Mutating a minibinder against a bacterial four helix bundle protein

The binder covers a mostly helical surface of its target, a bacterial four helix bundle protein. Stretches from the beginning, middle and end of the target chain meet there, presenting phenylalanine, isoleucine and leucine side chains among polar and charged neighbours.

Target sequence: MSIFGQNIQDKCMHFAVRIVNLCHFLTEEKHEFNISNQVFRSGTSIGANIAEAQCAISKKDFINKVYIALKENNETIYWLELLYKTHYIVKKQYDSIYTDADELRRLLVSITKTARKNEENNCSIAENK

The binder is a miniprotein of 91 residues. Its starting sequence is: SLLEEVYRLYVEVMFAQDDLKKISPKAADELKGSVEKISAQGDNVGLALRKLNKGELSEKEKKQLLKDMKEFKSGLKALMEEVQKEIKAAQ

This is the structural model for those sequences.
Amino acid sequence: MSIFGQNIQDKCMHFAVRIVNLCHFLTEEKHEFNISNQVFRSGTSIGANIAEAQCAISKKDFINKVYIALKENNETIYWLELLYKTHYIVKKQYDSIYTDADELRRLLVSITKTARKNEENNCSIAENK
Amino acid sequence: SLLEEVYRLYVEVMFAQDDLKKISPKAADELKGSVEKISAQGDNVGLALRKLNKGELSEKEKKQLLKDMKEFKSGLKALMEEVQKEIKAAQ
């Protein structure tokens, strides 16, 4: 078991901490509770699904958990953009946390490409990102 | 990015090793020295990535991490070739 293999979980935890801090800012300083609740759930769920992937009983199970984490990652990006477009966060805040979210998304996409080499199904939803 | 490529390759190697273990446990055991060497390279890269995430690496250390990641990538590619060769031999 390599420490490198743990790095994705570390990145997910770091991102989750940033999301928690963002949500504290939104609730305490901006009094925004609706989008904050949504981004809190989706942003912290990325790491939760990656943690479940480490306990996968098969390659299919592992990749499915990674796909779920990727879904949550994309949802989180949607909420971040909404917060920016509704002026709850400024461009500097948005760019900073978006950069982290997008980096993580690209890592997850890269992992799911491993599954796509072996897959016979034409499932466009998972690949259309 | 190099990190994305290394992660993808790491996962591919892990799965190929699992496949080889099921097909030919003896062949998998013969590669354990190579696996241990690559695992040690991965540990070094992983520890440096932890420090990078904390902002604890100098610019010189970041350049060393880039070099170490390239070496780890090369090692992963070489191990993958050995694993695939053994899988083919075992049919």
């Amino acid at each position: 078991m390599s420490i490198f293999g743990q790095n994705i979980q570390d990145k997910c935890m770091h991102f989750a901490v940033r999301i928690v801090n963002l949500c504290h800012f939104l609730t305490e300083e901006k009094h925004e509770f609706n989008i904050s609740n949504q981004v809190f759930r989706s942003g912290t769920s990325i790491g939760a699904n990656i943690a479940e992937a480490q306990c996968a009983i098969s390659k299919k199970d592992f990749i499915n958990k990674v796909y779920i984490a990727l879904k949550e990652n994309n949802e989180t990006i949607y909420w971040l953009e909404l917060l920016y477009k509704t002026h709850y966060i400024v461009k500097k805040q948005y760019d900073s946390i978006y950069t982290d979210a997008d980096e993580l998304r690209r890592l997850l996409v890269s992992i799911t490409k491993t599954a796509r080499k072996n897959e016979e199904n034409n499932c466009s939803i998972a690949e259309n990102k | 990015s190099l990190l994305e490529e290394v992660y993808r390759l790491y996962v591919e190697v892990m799965f190929a090793q699992d496949d080889l273990k099921k097909i030919s446990p003896k062949a998998a055991d013969e590669l354990k020295g190579s696996v241990e060497k690559i695992s040690a390279q991965g540990d070094n890269v992983g520890l440096a990535l932890r420090k990078l995430n904390k902002g604890e690496l100098s610019e010189k250390e970041k350049k060393q991490l880039l070099k170490d990641m390239k070496e780890f990538k090369s090692g992963l590619k070489a191990l993958m070739e050995e694993v695939q060769k053994e899988i083919k031999a075992a049919q």

All structures here are predictions, and every effect on binding is computed from them rather than measured. Each design mutates the template, meaning the best binder so far, which at first is the starting sequence.

Design 1, D43V/R50Y, gives a large predicted loss. Both positions lie on binder helix 2 and rest against target I3. Binder D43 also hydrogen bonds to the I3 backbone, while R50 hydrogen bonds to target Q6 and forms a salt bridge with target D10. The mutant cannot be placed reliably, plausibly because valine has no polar group and tyrosine has no positive charge.

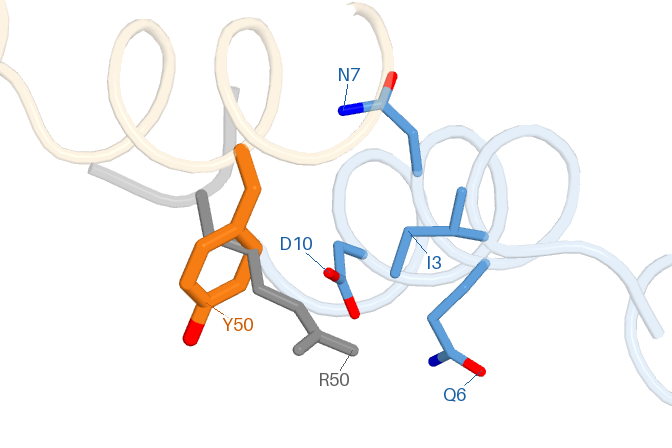
Binder R50Y beside target I3, Q6, N7 and D10, with the old side chain in gray, the new one in orange and target residues in blue. Throughout, dashed lines are the polar contacts of just the one model drawn; only those that persist from model to model count as bonds in the text.

Design 2, E4L/V45P, is predicted to impair binding severely. On binder helix 1, E4 lies against target R106 and L107 and pairs with the arginine's charge, while V45 on helix 2 touches target F4. No dependable complex emerges. Leucine cannot form the salt bridge and proline tends to break helices, so either could be responsible.

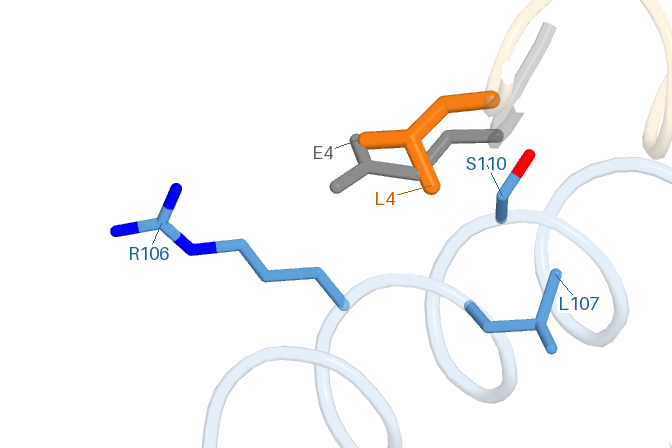
Binder E4L with target R106, L107 and S110.

Design 3, E4K/F15V/G46T/L49V, is less likely to bind, by the model. Its placement is uncertain, but lysine would bring a positive charge toward target R106. The valines shorten binder F15, which meets target K59 and F62, and binder L49, which meets target F4 and N7. Threonine adds bulk where binder G46 skims the target.

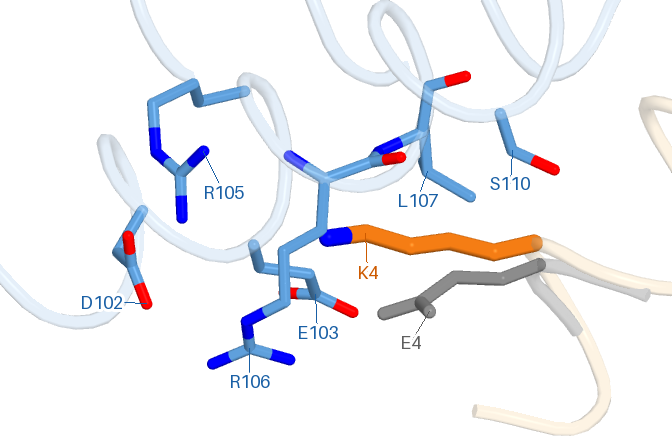
Binder E4K laid onto the template's pose, near target E103, R106, L107 and S110.

Design 4, E4A/R50H, brings a predicted loss. Binder A4 keeps the backbone hydrogen bond to target S110 but gives up R106 and L107, and binder H50 only grazes target N7 and D10. The hydrogen bonds from binder Y7 and G42 to the target F4 backbone also disappear. Losing the salt bridges at the mutated positions is a likely cause.

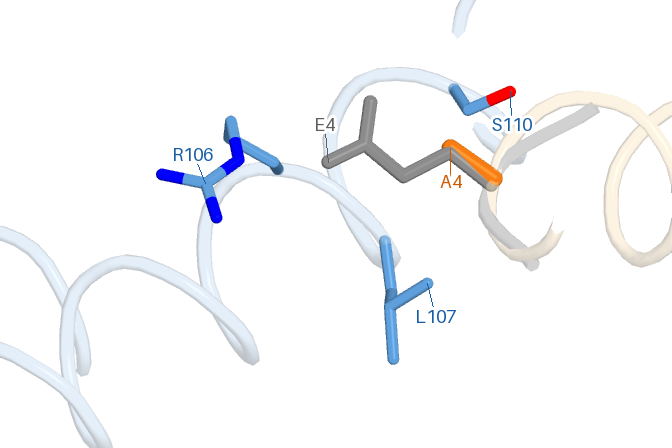
Binder E4A next to target R106, L107 and S110.

For design 5, E4K/R50Y, the predicted loss is large. The model finds no convincing arrangement of the chains. Judging from the template, the charge facing target R106 is reversed and the charge facing target D10 is removed, which again suggests that these pairings help position the starting binder.

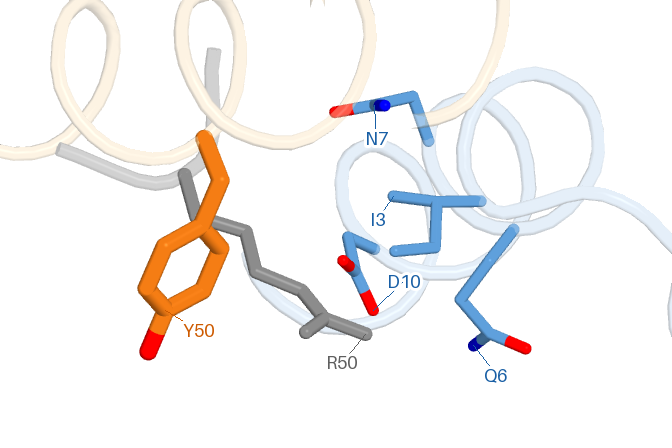
Binder R50Y among target I3, Q6, N7 and D10.

Design 6, Y10F/L47K/L49V/R50M, is much less likely to bind, by the model. Binder Y10, on helix 1 against target F4 and G5, loses its hydroxyl. On helix 2, lysine replaces a leucine covering target I3, L49 shrinks, and methionine offers target D10 no charge. Without a trustworthy complex, the new contacts are unknown.

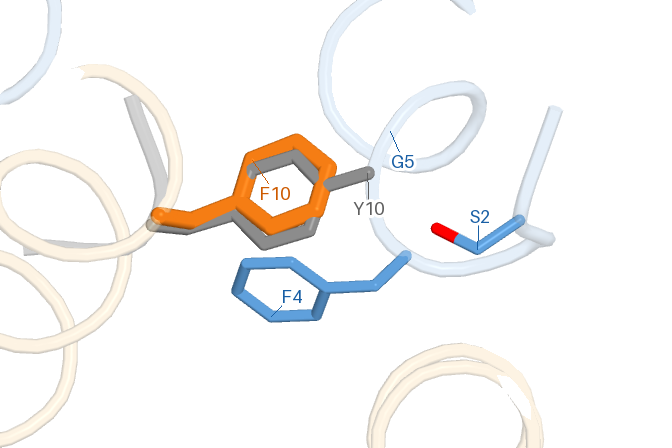
Binder Y10F with target S2, F4 and G5.

Design 7, E4T/F15Y, is predicted to impair binding. Threonine cannot replace the salt bridge to target R106, and tyrosine adds a hydroxyl to the ring lying against target K59 and F62. That hydroxyl could be costly to bury, but the binding geometry is too uncertain to tell.

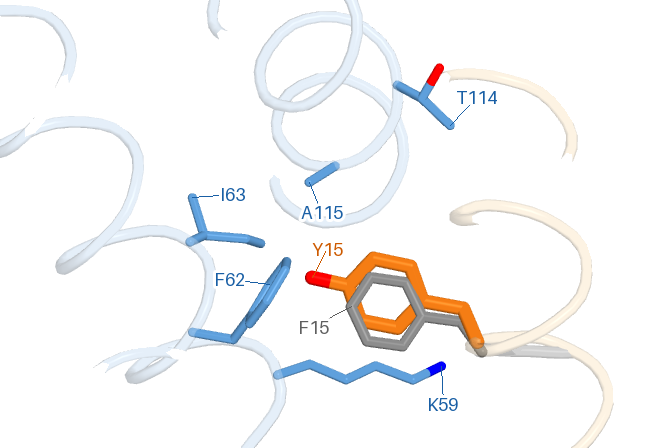
Binder F15Y near target K59, F62, I63, T114 and A115.

Design 8, R8E/L49V/R50M/N53E, yields a predicted loss. In the template, binder R8 only brushes target S110, T114 and K117, and binder N53 is similarly loose against target N7 and K11. Binder L49 and R50 have firmer contacts to lose, making them reasonable suspects, though no reliable structure confirms this.

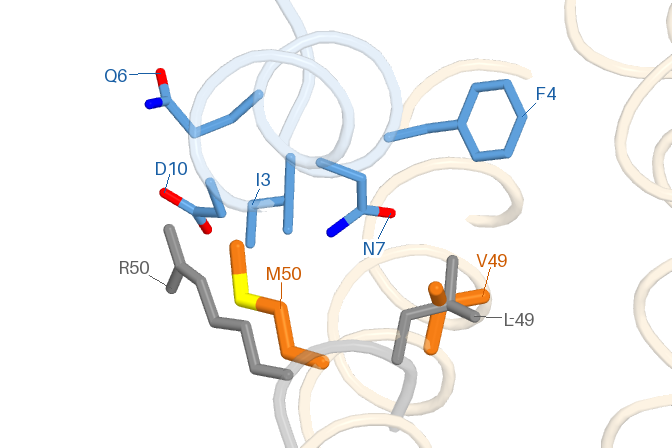
Binder R50M and L49V with target I3, F4, Q6, N7 and D10.

Design 9, G46M/F72V, is predicted to impair binding greatly. Binder G46 passes close to target I3, F4 and N7, where methionine may not fit. Binder F72 reaches from helix 3 to target F4, an aromatic contact that valine is probably too short to keep. The model leaves the mutant's position unresolved.

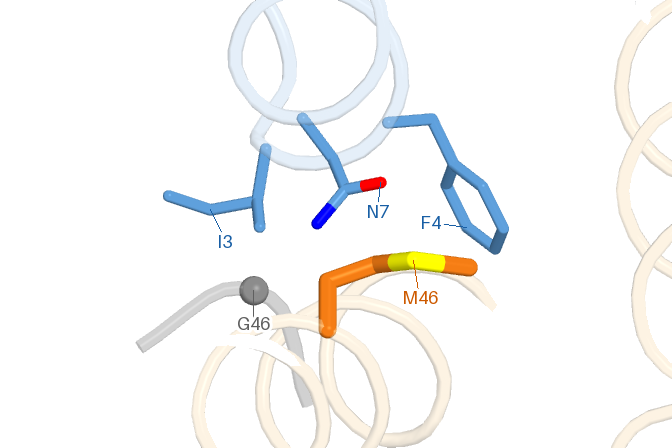
Binder G46M beside target I3, F4 and N7.

With design 10, E4D/F15L/L49P/R50K, comes a large predicted loss. The charges facing target R106 and D10 are preserved on shorter side chains, and leucine replaces the ring against target F62. Proline may also distort binder helix 2 beside target F4. No credible complex is available to separate these effects.

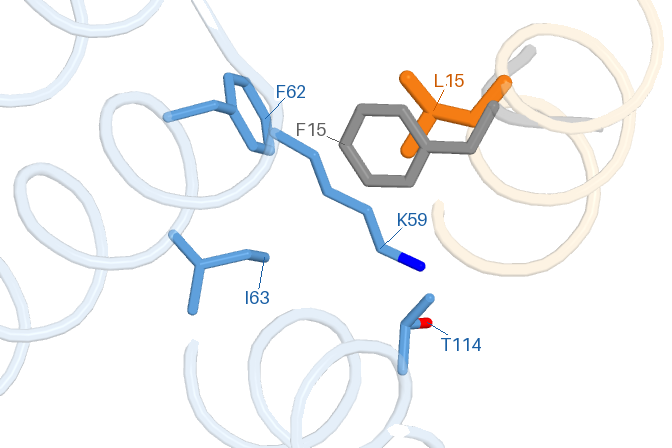
Binder F15L laid onto the template's pose, with target K59, F62, I63 and T114.

Design 11, F15G/D43E, is far less likely to bind, by the model. Glycine removes the side chain that meets target K59 and F62 and may loosen binder helix 1. Glutamate lengthens the side chain that hydrogen bonds to the target I3 backbone, perhaps spoiling its geometry. This mutant also lacks a settled placement.

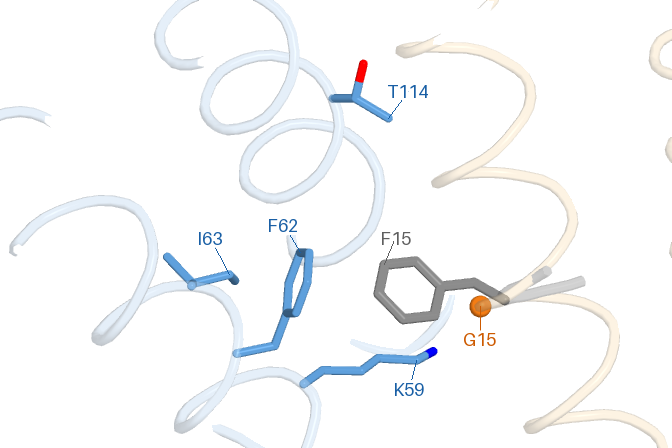
Binder F15G facing target K59, F62, I63 and T114.

Design 12, Y7A/N53E, is predicted to improve binding. Binder Y7 lies against target F4, N7 and I8 and hydrogen bonds to them, whereas alanine scarcely reaches target F4 and L107. Binder E53 turns a marginal contact into a salt bridge with target K11. The new charge pair may outweigh the lost contacts, or removing the bulky ring may let helix 1 sit more comfortably. This design becomes the template.

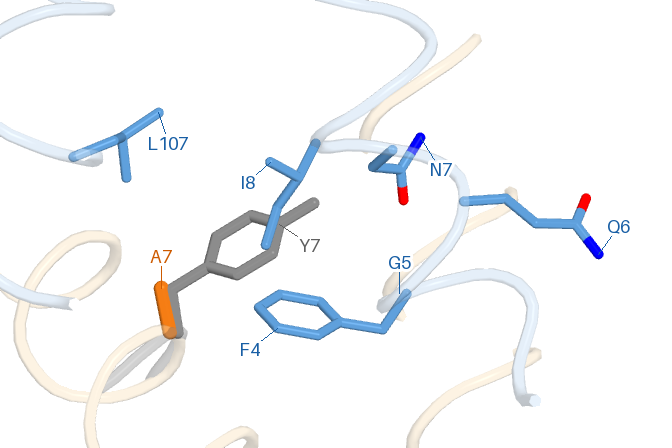
Binder Y7A with target F4, N7, I8 and L107.

Design 13, A16L/M69I, gives a large predicted gain. Neither position, on binder helices 1 and 3 respectively, holds a lasting target contact before or after, yet the binder shifts. Binder A7 now meets target S110 and I111, and binder L9 reaches target F4. Meanwhile binder L3 leaves target F4, and binder E4 loses its salt bridge with target R106. Altered packing within the binder may reseat the helices, although the contacts cannot establish this. Both mutations join the template.

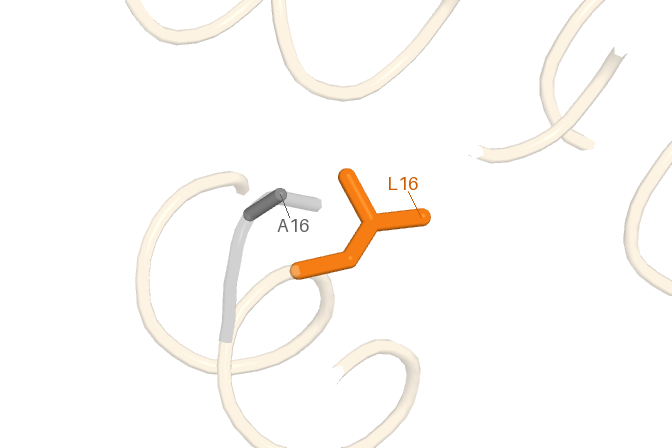
Binder A16L, with no target residue near enough to draw.

Design 14, D19E/L49F, is less likely to bind, by the model. Binder position 19, on helix 1, keeps the salt bridge it now has with target K59, and position 49 stays against target F4. Elsewhere binder R50 gains contact with target N7, but binder F15 loses target F62 and binder D43 loses target I3. The larger side chains may nudge the surfaces out of register.

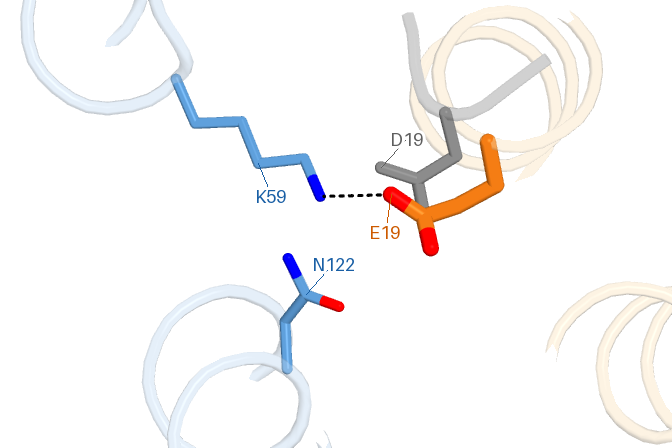
Binder D19E with target K59 and N122.

Design 15, A7I/I87W, produces a large predicted loss. Binder I7 keeps target I111 but trades target S110 for I8, and W87 on binder helix 3 picks up target N122 and I125. Despite these and other new contacts, binder L9 comes off target F4, and binder Y10 comes off target Q54 and F62. Added bulk at either site may prevent helix 1 from seating as before.

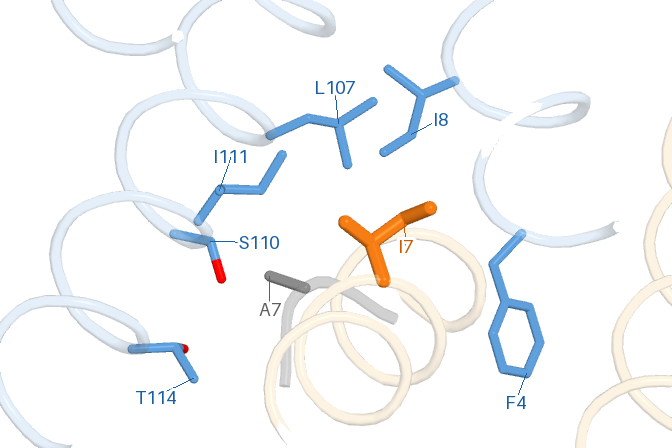
Binder A7I among target F4, I8, L107, S110, I111 and T114.

Design 16, F15N/D19N, is predicted to impair binding sharply. In the template, binder F15 nestles among target K59, F62, A115, N118 and E119. Asparagine there hydrogen bonds to target K59 and the T114 backbone but retains packing only with N118. Binder N19 exchanges the salt bridge to target K59 for a hydrogen bond to target N118, and the binder moves. These hydrogen bonds appear to be poor compensation for a ring and a charge pair.

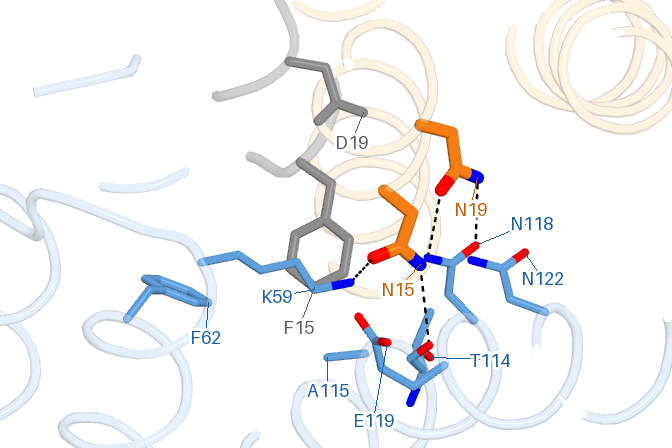
Binder F15N and D19N with target K59, F62, T114, A115, N118 and E119.

Design 17, L9Y/G42V, is much less likely to bind, by the model. Binder L9 rests on target F4 and G42 just grazes it, but neither replacement stays in touch with the target. Binder E4 regains its salt bridge with target R106, while binder A7 loses target S110 and binder Y10 loses target Q54 and F62. Crowding around target F4 may push the binder back toward its earlier contacts.

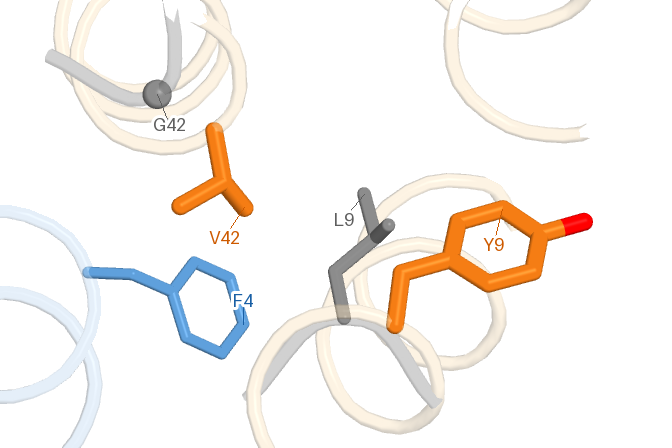
Binder L9Y and G42V around target F4.

Design 18, A7S/R8S/D29E/Q84K, brings a predicted gain. Binder S7 stays against target S110 and I111 and adds a hydrogen bond to S110, supplying a polar partner with little extra bulk. On binder helix 3, K84 hydrogen bonds to target N122, which glutamine only leaned against. Binder S8 largely releases target T114, and E29 on helix 2 remains out of contact. Binder L3 gains target S110, while binder D43 loses target I3. The new hydrogen bonds plausibly explain the gain, though no mutation is tested alone. All four are kept.

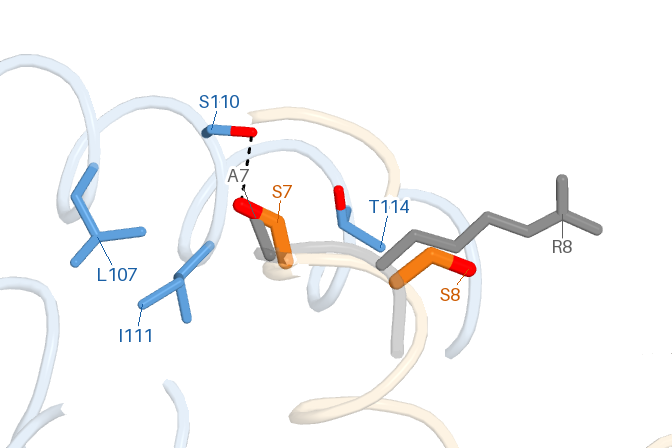
Binder A7S and R8S beside target L107, S110, I111 and T114.

Design 18 is the best overall, with a confidently modelled interface and a large predicted gain over the start. It carries Y7S/R8S/A16L/D29E/N53E/M69I/Q84K.

Final sequence: SLLEEVSSLYVEVMFLQDDLKKISPKAAEELKGSVEKISAQGDNVGLALRKLEKGELSEKEKKQLLKDIKEFKSGLKALMEEVKKEIKAAQ

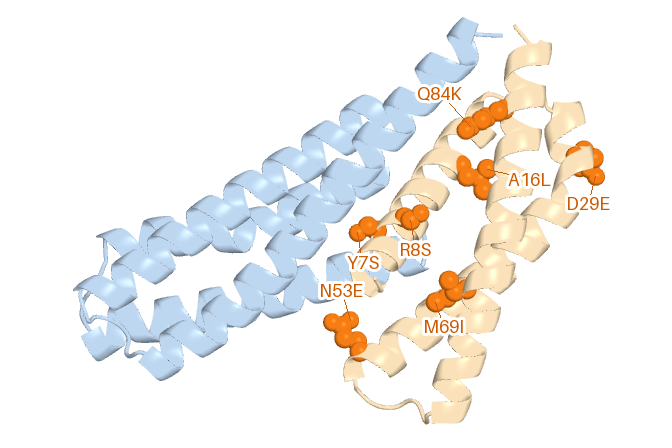
The whole final complex, with the target in pale blue, the binder in pale orange and side chains that differ from the start as orange spheres.

The predictions favor a binder that surrounds target F4 with hydrophobic side chains, here L9, Y10, V13, V45, L49 and F72. Helix 1 carries much of the remaining interface: binder Y10, M14 and F15 cover target F62, binder Y10 and V11 cover target I111, and binder L3 lies along target R106, L107 and S110. Aromatic rings at binder positions 10 and 15 each span a broad patch, and the tyrosine also hydrogen bonds to target Q54. Position 7 appears to suit a small residue, alanine or serine. Away from the target, binder L16 and I69 are favored as a pair.

Around this core, the favored design has acidic side chains at positions 19 and 53 facing target K59 and K11, and long hydrogen bond donors, R50 and K84, facing target N7 and N122. Because every design changes several residues, preferences at single positions remain inferences. With that limit, the predictions argue against prolines in helix 2, replacing binder F15 or R50, stripping charges from salt bridges, and adding bulk at binder positions 7, 9, 42, 46 and 49, where the two surfaces already lie close.